# Designing a nanobody against a CHAP domain-containing protein

Target, a CHAP domain-containing protein from Gammaproteobacteria: MTLDEILAIPYQPNGRSQSGADCYGIVRMARVYLFNKPWMPVHGGVEGSDKRALTDAVRAEAPNYREVRPQPGAIACAFRGSLCTHIAIVVDVDGKRMILETDEPGRGGHGPRLVNLRYFEQRFLKVVYYDD

Starting nanobody, numbered sequentially along its chain: EVQLQASGGGLVQAGGSLRLSCAASGSISSDGVMAWYRQSPGKERELVAKSTRYGTGYADSVKGRFTISNDAAKNTVDLQMNSLKPEDTAVYYCNALRNYYSRGKYIDDDVWGQGTQVTVSS

Structure prediction before any mutation:
Amino acid sequence: MTLDEILAIPYQPNGRSQSGADCYGIVRMARVYLFNKPWMPVHGGVEGSDKRALTDAVRAEAPNYREVRPQPGAIACAFRGSLCTHIAIVVDVDGKRMILETDEPGRGGHGPRLVNLRYFEQRFLKVVYYDD
Amino acid sequence: EVQLQASGGGLVQAGGSLRLSCAASGSISSDGVMAWYRQSPGKERELVAKSTRYGTGYADSVKGRFTISNDAAKNTVDLQMNSLKPEDTAVYYCNALRNYYSRGKYIDDDVWGQGTQVTVSS
């Protein structure tokens, strides 16, 4: 699966596949297909809009990761206080460091896209990067 | 194309207040970042306050004294500055930021208003 194919995946709450993915699902697939990393746990039953459930999933995985600078393959976690509100992944595209992300369209979100680091970091109150 | 016009600067005594306004010519996306920056002579431009769909953020030096707000009816982003100090003296700039690539769509908005001078006398 290529980056272009991942960018074509429609947003779907709890989605973990090519037919639909949420923010966790996009990160999970990108780590495997773009970075040859192990599959992250599925964390099924977590709705994409349920930020408490997303936070719990991120915290369950955190012992396997360390805080890093924004390097390719790193998971970007956006926080509002202690609440993780969004996750995304750092990618390099044509020599530029960018963020691959998705969010629910029609609630001020956007579906799958690439953004530059400045825009991503300015859009959220706090961003932390993790890698294994 | 969005253009930004900043206004409201001036001279004020320490402890006083000013309200800066940034008028946008065109649609401000709810997905965009609206921000106020400032630059003192001999220093780098620094973020003062930002407004996003995820909330507002402030530099530590202005927390509790400054408030950023949006007025959708006037298409403006305002900065209310209270309890002003001489160290708040700077040129203030507003910024609108939205940059992304999606399949078949590219947005590269990084727009700056002209600066407005704020001078706080002791």
């Amino acid at each position: 699966m290529t980056l272009d194919e991942i960018l074509a995946i429609p947003y779907q709450p709890n989605g973990r596949s090519q037919s639909g993915a949420d923010c966790y699902g996009i990160v999970r697939m990108a780590r495997v297909y773009l970075f040859n990393k192990p599959w992250m746990p599925v964390h099924g039953g977590v709705e994409g809009s349920d930020k408490r459930a997303l936070t719990d999933a991120v915290r369950a995985e955190a012992p396997n990761y360390r805080e890093v600078r924004p390097q390719p393959g790193a998971i970007a976690c956006a926080f509002r206080g202690s609440l993780c509100t969004h996750i995304a992944i750092v990618v390099d595209v044509d020599g530029k460091r960018m963020i691959l992300e998705t969010d629910e369209p029609g609630r001020g979100g956007h579906g799958p896209r690439l953004v530059n680091l400045r825009y991503f970091e300015q859009r959220f109150l706090k961003v932390v990067y993790y890698d294994d | 194309e969005v253009q930004l016009q900043a206004s409201g600067g001036g001279l004020v005594q320490a402890g006083g207040s000013l309200r800066l306004s940034c008028a946008a010519s065109g649609s401000i996306s709810s997905d965009g970042v609206m921000a106020w920056y400032r630059q003192s002579p001999g220093k780098e431009r620094e973020l003062v306050a930002k407004s996003t769909r995820y909330g507002t953020g402030y530099a530590d030096s202005v927390k509790g004294r400054f408030t950023i707000s949006n007025d959708a009816a006037k298409n403006t982003v305002d900065l209310q500055m209270n309890s002003l100090k001489p160290e708040d003296t700077a040129v203030y700039y507003c910024n609108a930021l939205r940059n992304y690539y999606s399949r078949g769509k590219y947005i590269d908005d990084d727009v700056w208003g002209q600066g407005t001078q704020v001078t706080v006398s002791s």

All structures and effects on binding here are computed predictions, not measurements.

## Variant 1

Does mutating the nanobody's valine 33 to proline, tyrosine 54 to phenylalanine and tyrosine 100 to lysine give a stronger binder than the parent, here the starting design?

Prediction: No, weaker. In CDR1, Pro33 keeps valine's packing against target Gln122 but loses Tyr119 and Arg123. In CDR2, Phe54 lacks the hydroxyl that bonded to target Asp103, and in CDR3, Lys100 leaves target Arg113. No single mutation can be blamed, and the parent stays.

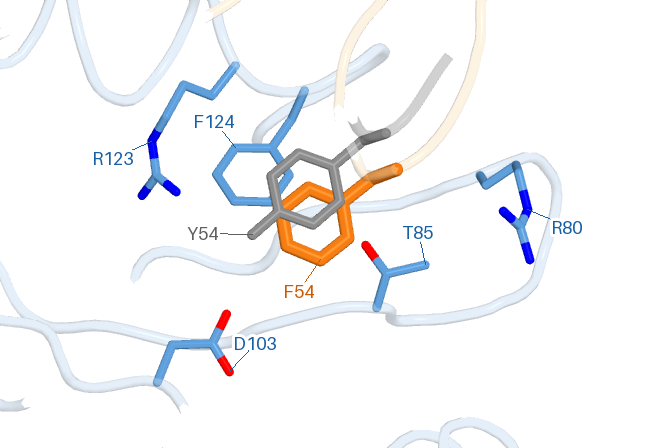
Tyrosine 54 to phenylalanine, with the old side chain gray, the new one orange, and target residues including Asp103, Arg123 and Phe124 blue. Each close-up shows one of several predicted models, with close polar atoms joined by dashes; the discussion ignores those that don't recur across predictions.

## Variant 2

With leucine 97 to asparagine and serine 102 to aspartate, does the variant retain, exceed or fall short of the parent's binding?

Prediction: It falls far short. In the parent's CDR3, Leu97 lies against target Arg118, Tyr119 and Gln122, while Ser102 hydrogen-bonds to the backbone of target Pro112. The variant cannot be placed reliably, so its contacts are unknown. Polar asparagine may be a poor substitute for leucine against this helix.

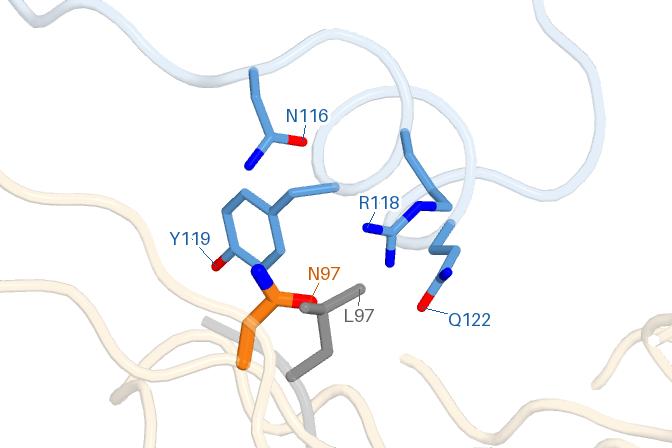
Leucine 97 to asparagine, with target Arg118, Tyr119 and Gln122.

## Variant 3

Does binding get worse or better with valine 33 to phenylalanine, threonine 52 to tryptophan and threonine 56 to methionine?

Prediction: Much worse, most likely. The parent's Val33 and Thr52 both fit against target Arg123, while Thr56 grazes target Leu125. All the replacements are larger, which suggests crowding, but no dependable complex emerges to confirm it.

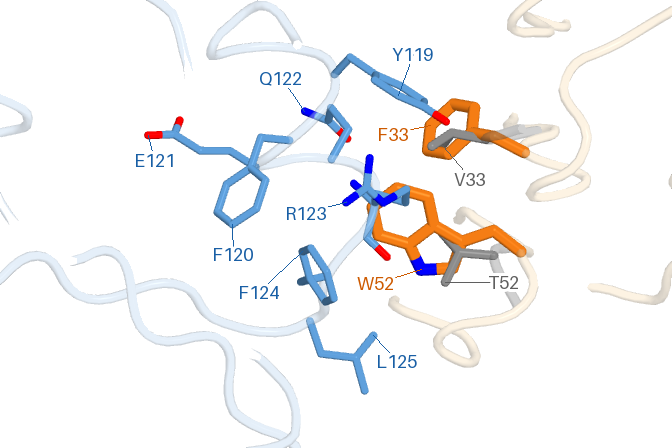
Threonine 52 to tryptophan and valine 33 to phenylalanine, laid onto the parent's pose beside target Tyr119 through Leu125.

## Variant 4

Is the serine 30 to glycine variant a stronger binder than the parent?

Prediction: No, equivalent. Ser30 in CDR1 only brushes target Gly108, and glycine makes no lasting contact, so there appears to be little to lose. Serine stays.

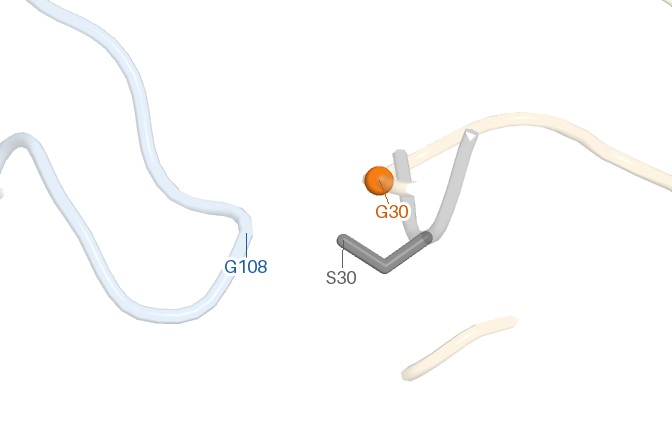
Serine 30 to glycine, with target Gly108.

## Variant 5

Does the leucine 97 to phenylalanine variant retain, exceed or fall short of the parent's binding?

Prediction: It falls short. Phe97 meets target Arg118, Tyr119 and Gln122 just as leucine does, so the contacts do not explain the loss. Perhaps a rigid ring fits this helix less well than a smaller, branched side chain.

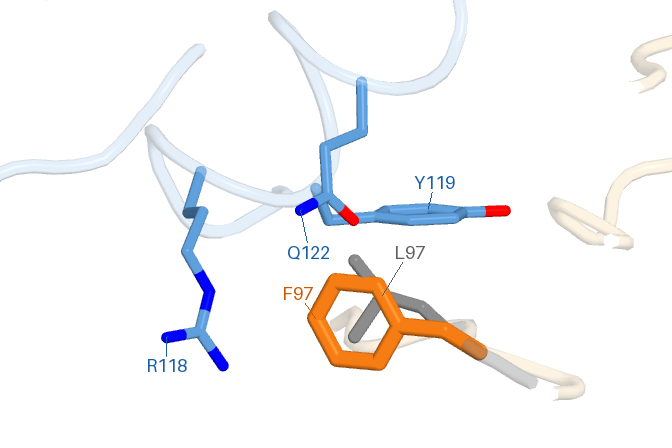
Leucine 97 to phenylalanine, with target Arg118, Tyr119 and Gln122.

## Variant 6

Is binding worse or better with leucine 97 to aspartate and arginine 103 to valine?

Prediction: Far worse, most likely. No trustworthy binding arrangement is found. The parent's Arg103 hardly reaches target Leu7, so suspicion falls on position 97, where burying a charge against the target helix would be costly. The variant does not isolate that effect.

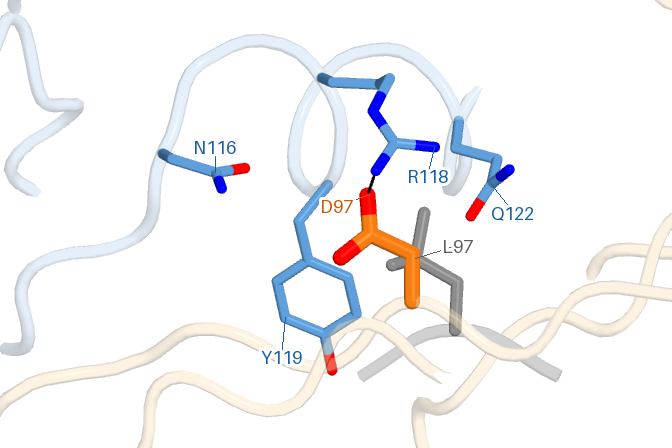
Leucine 97 to aspartate, with target Asn116, Arg118, Tyr119 and Gln122.

## Variant 7

Do asparagine 95 to serine and tyrosine 100 to asparagine make a stronger binder?

Prediction: No, weaker. The shorter Ser95 loses the hydrogen bond to target Arg118. Asn100 trades ring packing against target Arg113 for a hydrogen bond to Asn116. Although new hydrogen bonds form elsewhere, the nanobody's Leu97 and Arg98 come away from target Tyr119, and the lost packing may outweigh those gains.

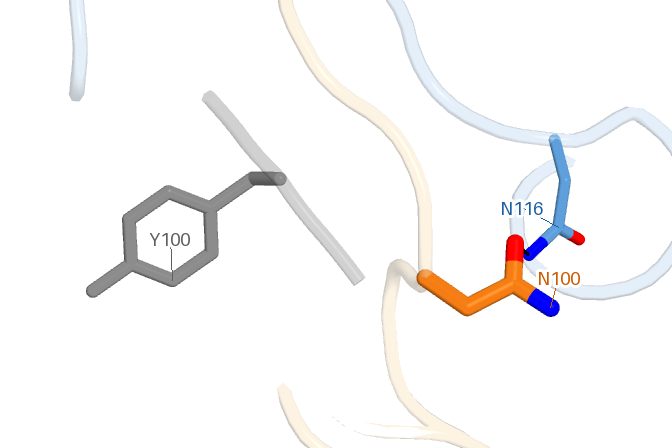
Tyrosine 100 to asparagine beside target Asn116, with the parent laid onto the new pose.

## Variant 8

With aspartate 31 to phenylalanine, does binding match, exceed or fall short of the parent's?

Prediction: It falls short. Asp31 forms a salt bridge with target Arg113 and bonds to Tyr119 through both side chain and backbone. Phe31 merely skims Tyr119, and the backbone bond passes to the nanobody's Gly32. The nanobody's Tyr54 and Leu97 also lose some packing, suggesting that the bulky ring disturbs the wider fit.

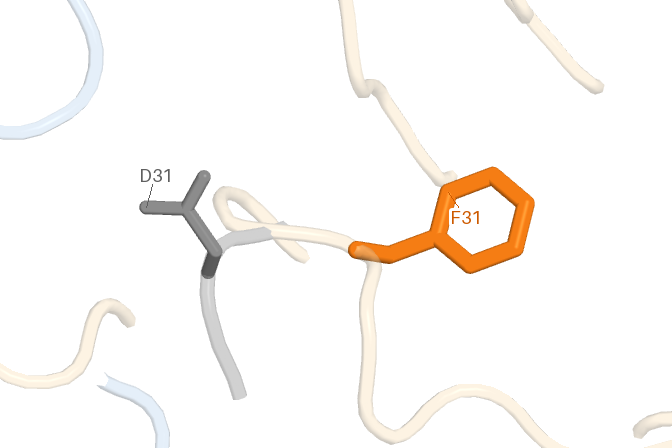
Aspartate 31 to phenylalanine, with the parent laid onto the new pose and no target residue close enough to draw.

## Variant 9

Does binding get worse or better with glycine 32 to tyrosine, tyrosine 54 to glutamate and asparagine 99 to valine?

Prediction: Better, most likely. Val99 still rests against target Asn116, and their hydrogen bond now runs backbone to backbone, possibly helped by valine's preference for an extended chain. Glu54 keeps its contact with target Phe124 but loses the bond to Asp103, which therefore seems dispensable. Tyr32 has no consistent partner. The credit cannot be divided, and all three mutations enter the new parent.

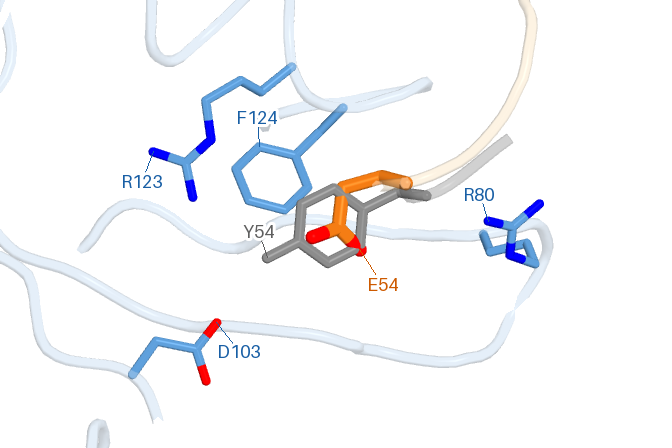
Tyrosine 54 to glutamate, with target Arg80, Asp103, Arg123 and Phe124.

## Variant 10

Is a variant with threonine 52 to serine, arginine 98 to glycine and lysine 105 to arginine stronger than this parent?

Prediction: No, equivalent. Ser52 preserves threonine's packing and hydrogen bond with target Arg123. Gly98 gives up most of the contact with target Tyr119, which the nanobody's Val99 now meets, perhaps in compensation. Position 105 has no stable contact either way. The parent is unchanged.

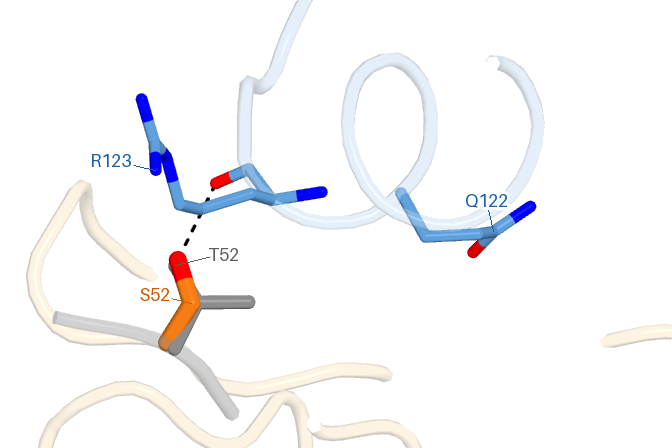
Threonine 52 to serine, with target Gln122 and Arg123.

## Variant 11

With asparagine 95 to leucine, arginine 103 to phenylalanine and aspartate 110 to serine, does the variant retain, exceed or fall short of the parent's binding?

Prediction: It falls short. Target Arg118 loses its hydrogen bond from Asn95, its salt bridge from Asp110 and its packing with Leu97. Phe103 also drops arginine's contact with target Leu7 and Ala8. Depriving the charged Arg118 of these partners is a plausible cause, though the mutations are not separated.

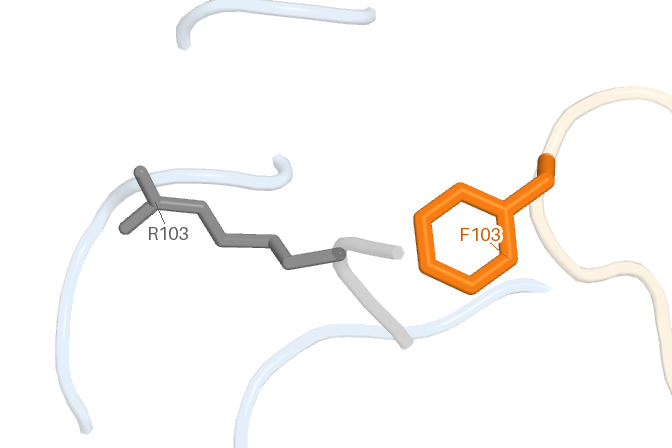
Arginine 103 to phenylalanine, with the parent laid onto the new pose and no target residue near enough to show.

## Variant 12

Is binding worse or better with threonine 52 to serine alone?

Prediction: Better, most likely. Ser52 still lies against target Arg123 and bonds to its backbone, while the nanobody's Lys50 gains a bond to the backbone of target Glu121. Removing a methyl group may let CDR2 settle against the end of the helix, a benefit perhaps offset by the other mutations in variant 10. Ser52 joins the parent.

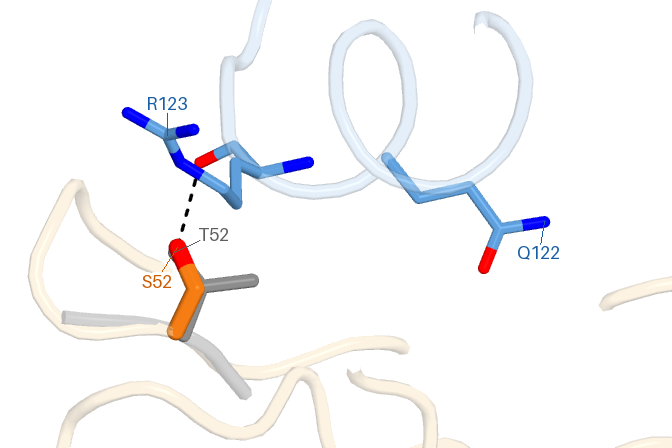
Threonine 52 to serine, beside target Gln122 and Arg123.

## Variant 13

Do aspartate 31 to serine, tyrosine 100 to phenylalanine and tyrosine 101 to arginine make a stronger binder?

Prediction: No, equivalent. Ser31 keeps the backbone bond to target Tyr119 but loses His110 and the salt bridge to Arg113. Phe100 holds on to target Arg113 but not Val115. Arg101 preserves backbone pairing with target Leu114 and adds a salt bridge to Asp94. Gains and losses may cancel, and nothing is carried forward.

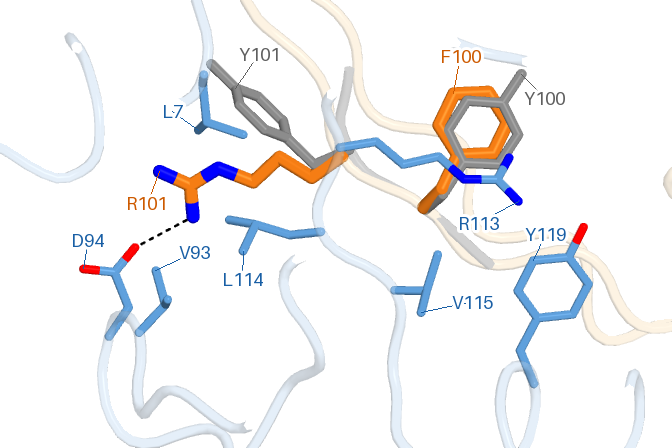
Tyrosine 101 to arginine and tyrosine 100 to phenylalanine, with target residues including Asp94, Arg113 and Leu114.

## Variant 14

With serine 30 to leucine and tyrosine 106 to tryptophan, does binding match, exceed or fall short of the parent's?

Prediction: It exceeds it. Neither old side chain has a settled contact. Leu30 now lies against target Arg107, and Trp106 in CDR3 against target Met98. Larger nonpolar surfaces probably extend the interface, though either mutation could account for the gain. Both pass into the parent.

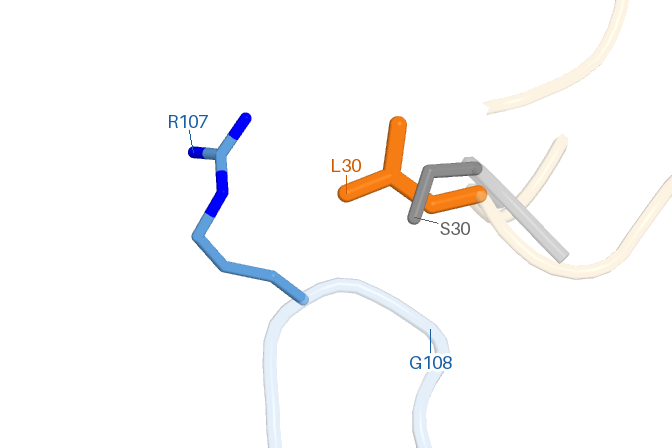
Serine 30 to leucine, with target Arg107 and Gly108.

## Variant 15

Does binding get worse or better with isoleucine 107 to threonine?

Prediction: Most likely neither. This CDR3 position makes no persistent target contact with either side chain, which probably explains why added polarity matters little. Isoleucine stays.

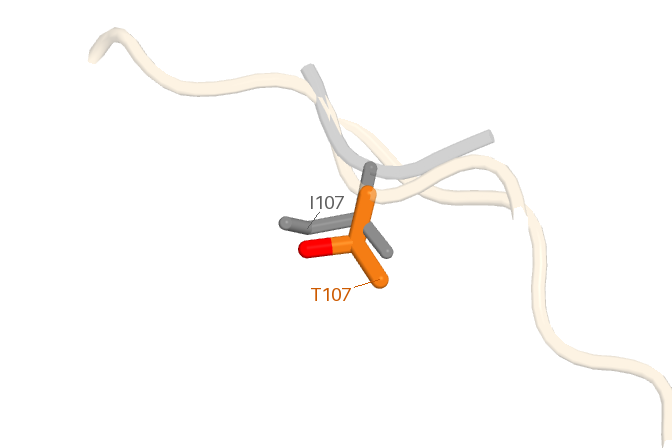
Isoleucine 107 to threonine, with no target residue close enough to draw.

## Variant 16

Is the glycine 57 to aspartate variant a stronger binder than the parent?

Prediction: No, equivalent. Asp57 in CDR2 makes fuller contact with target Leu125, but the nanobody's Asn95 loses its bond to target Arg118, and Tyr100 leaves target Tyr119. The exchange appears even, and the mutation is not kept.

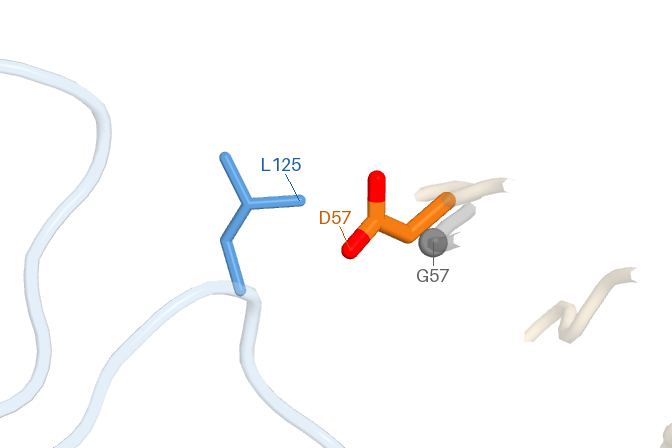
Glycine 57 to aspartate, with target Leu125.

## Variant 17

With arginine 53 to leucine and arginine 98 to asparagine, does the variant retain, exceed or fall short of the parent's binding?

Prediction: It falls far short. Despite lying near the target's positive Arg113 and Arg123, Arg53 forms a salt bridge with target Asp103 and bonds to the backbone of Gly108. Leucine can do neither. Since Asn98 maintains contact with target Tyr119, losing Arg53 is the likelier cause.

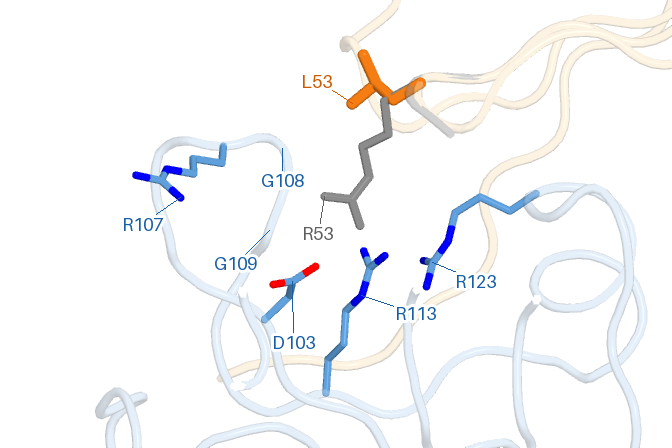
Arginine 53 to leucine, with target residues including Asp103, Gly108, Arg113 and Arg123.

## What the target wants

The best design is variant 14, predicted to bind far better than the start. It carries Leu30, Tyr32, Ser52, Glu54, Val99 and Trp106.

Final sequence: EVQLQASGGGLVQAGGSLRLSCAASGSISLDYVMAWYRQSPGKERELVAKSSREGTGYADSVKGRFTISNDAAKNTVDLQMNSLKPEDTAVYYCNALRVYYSRGKWIDDDVWGQGTQVTVSS

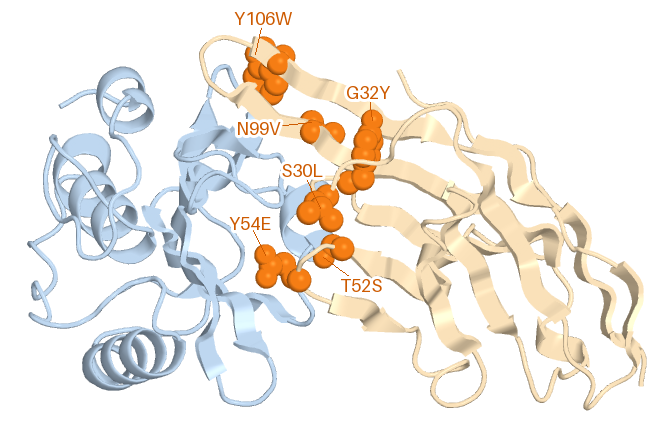
The final complex, with the target pale blue, the nanobody pale orange and side chains that differ from the start as orange spheres.

Along the target helix from Arg118 to Arg123, the predictions favor modest nonpolar side chains at nanobody positions 33 and 97 and a small hydroxyl at 52. Single mutations support leucine over phenylalanine at 97 and serine over threonine at 52.

Around this core, they favor Arg53 facing target Asp103, Asn95 and Asp110 facing target Arg118, and backbone pairing from positions 99 and 101 to target Asn116 and Leu114. An aromatic ring at 100 and larger hydrophobic residues at 30 and 106 add packing. These preferences are less certain because they come from combined mutations.

The predictions argue against polar or charged residues at 97, bulky rings at 31, 33, 52 or 97, and removing the charged partners of target Asp103 and Arg118.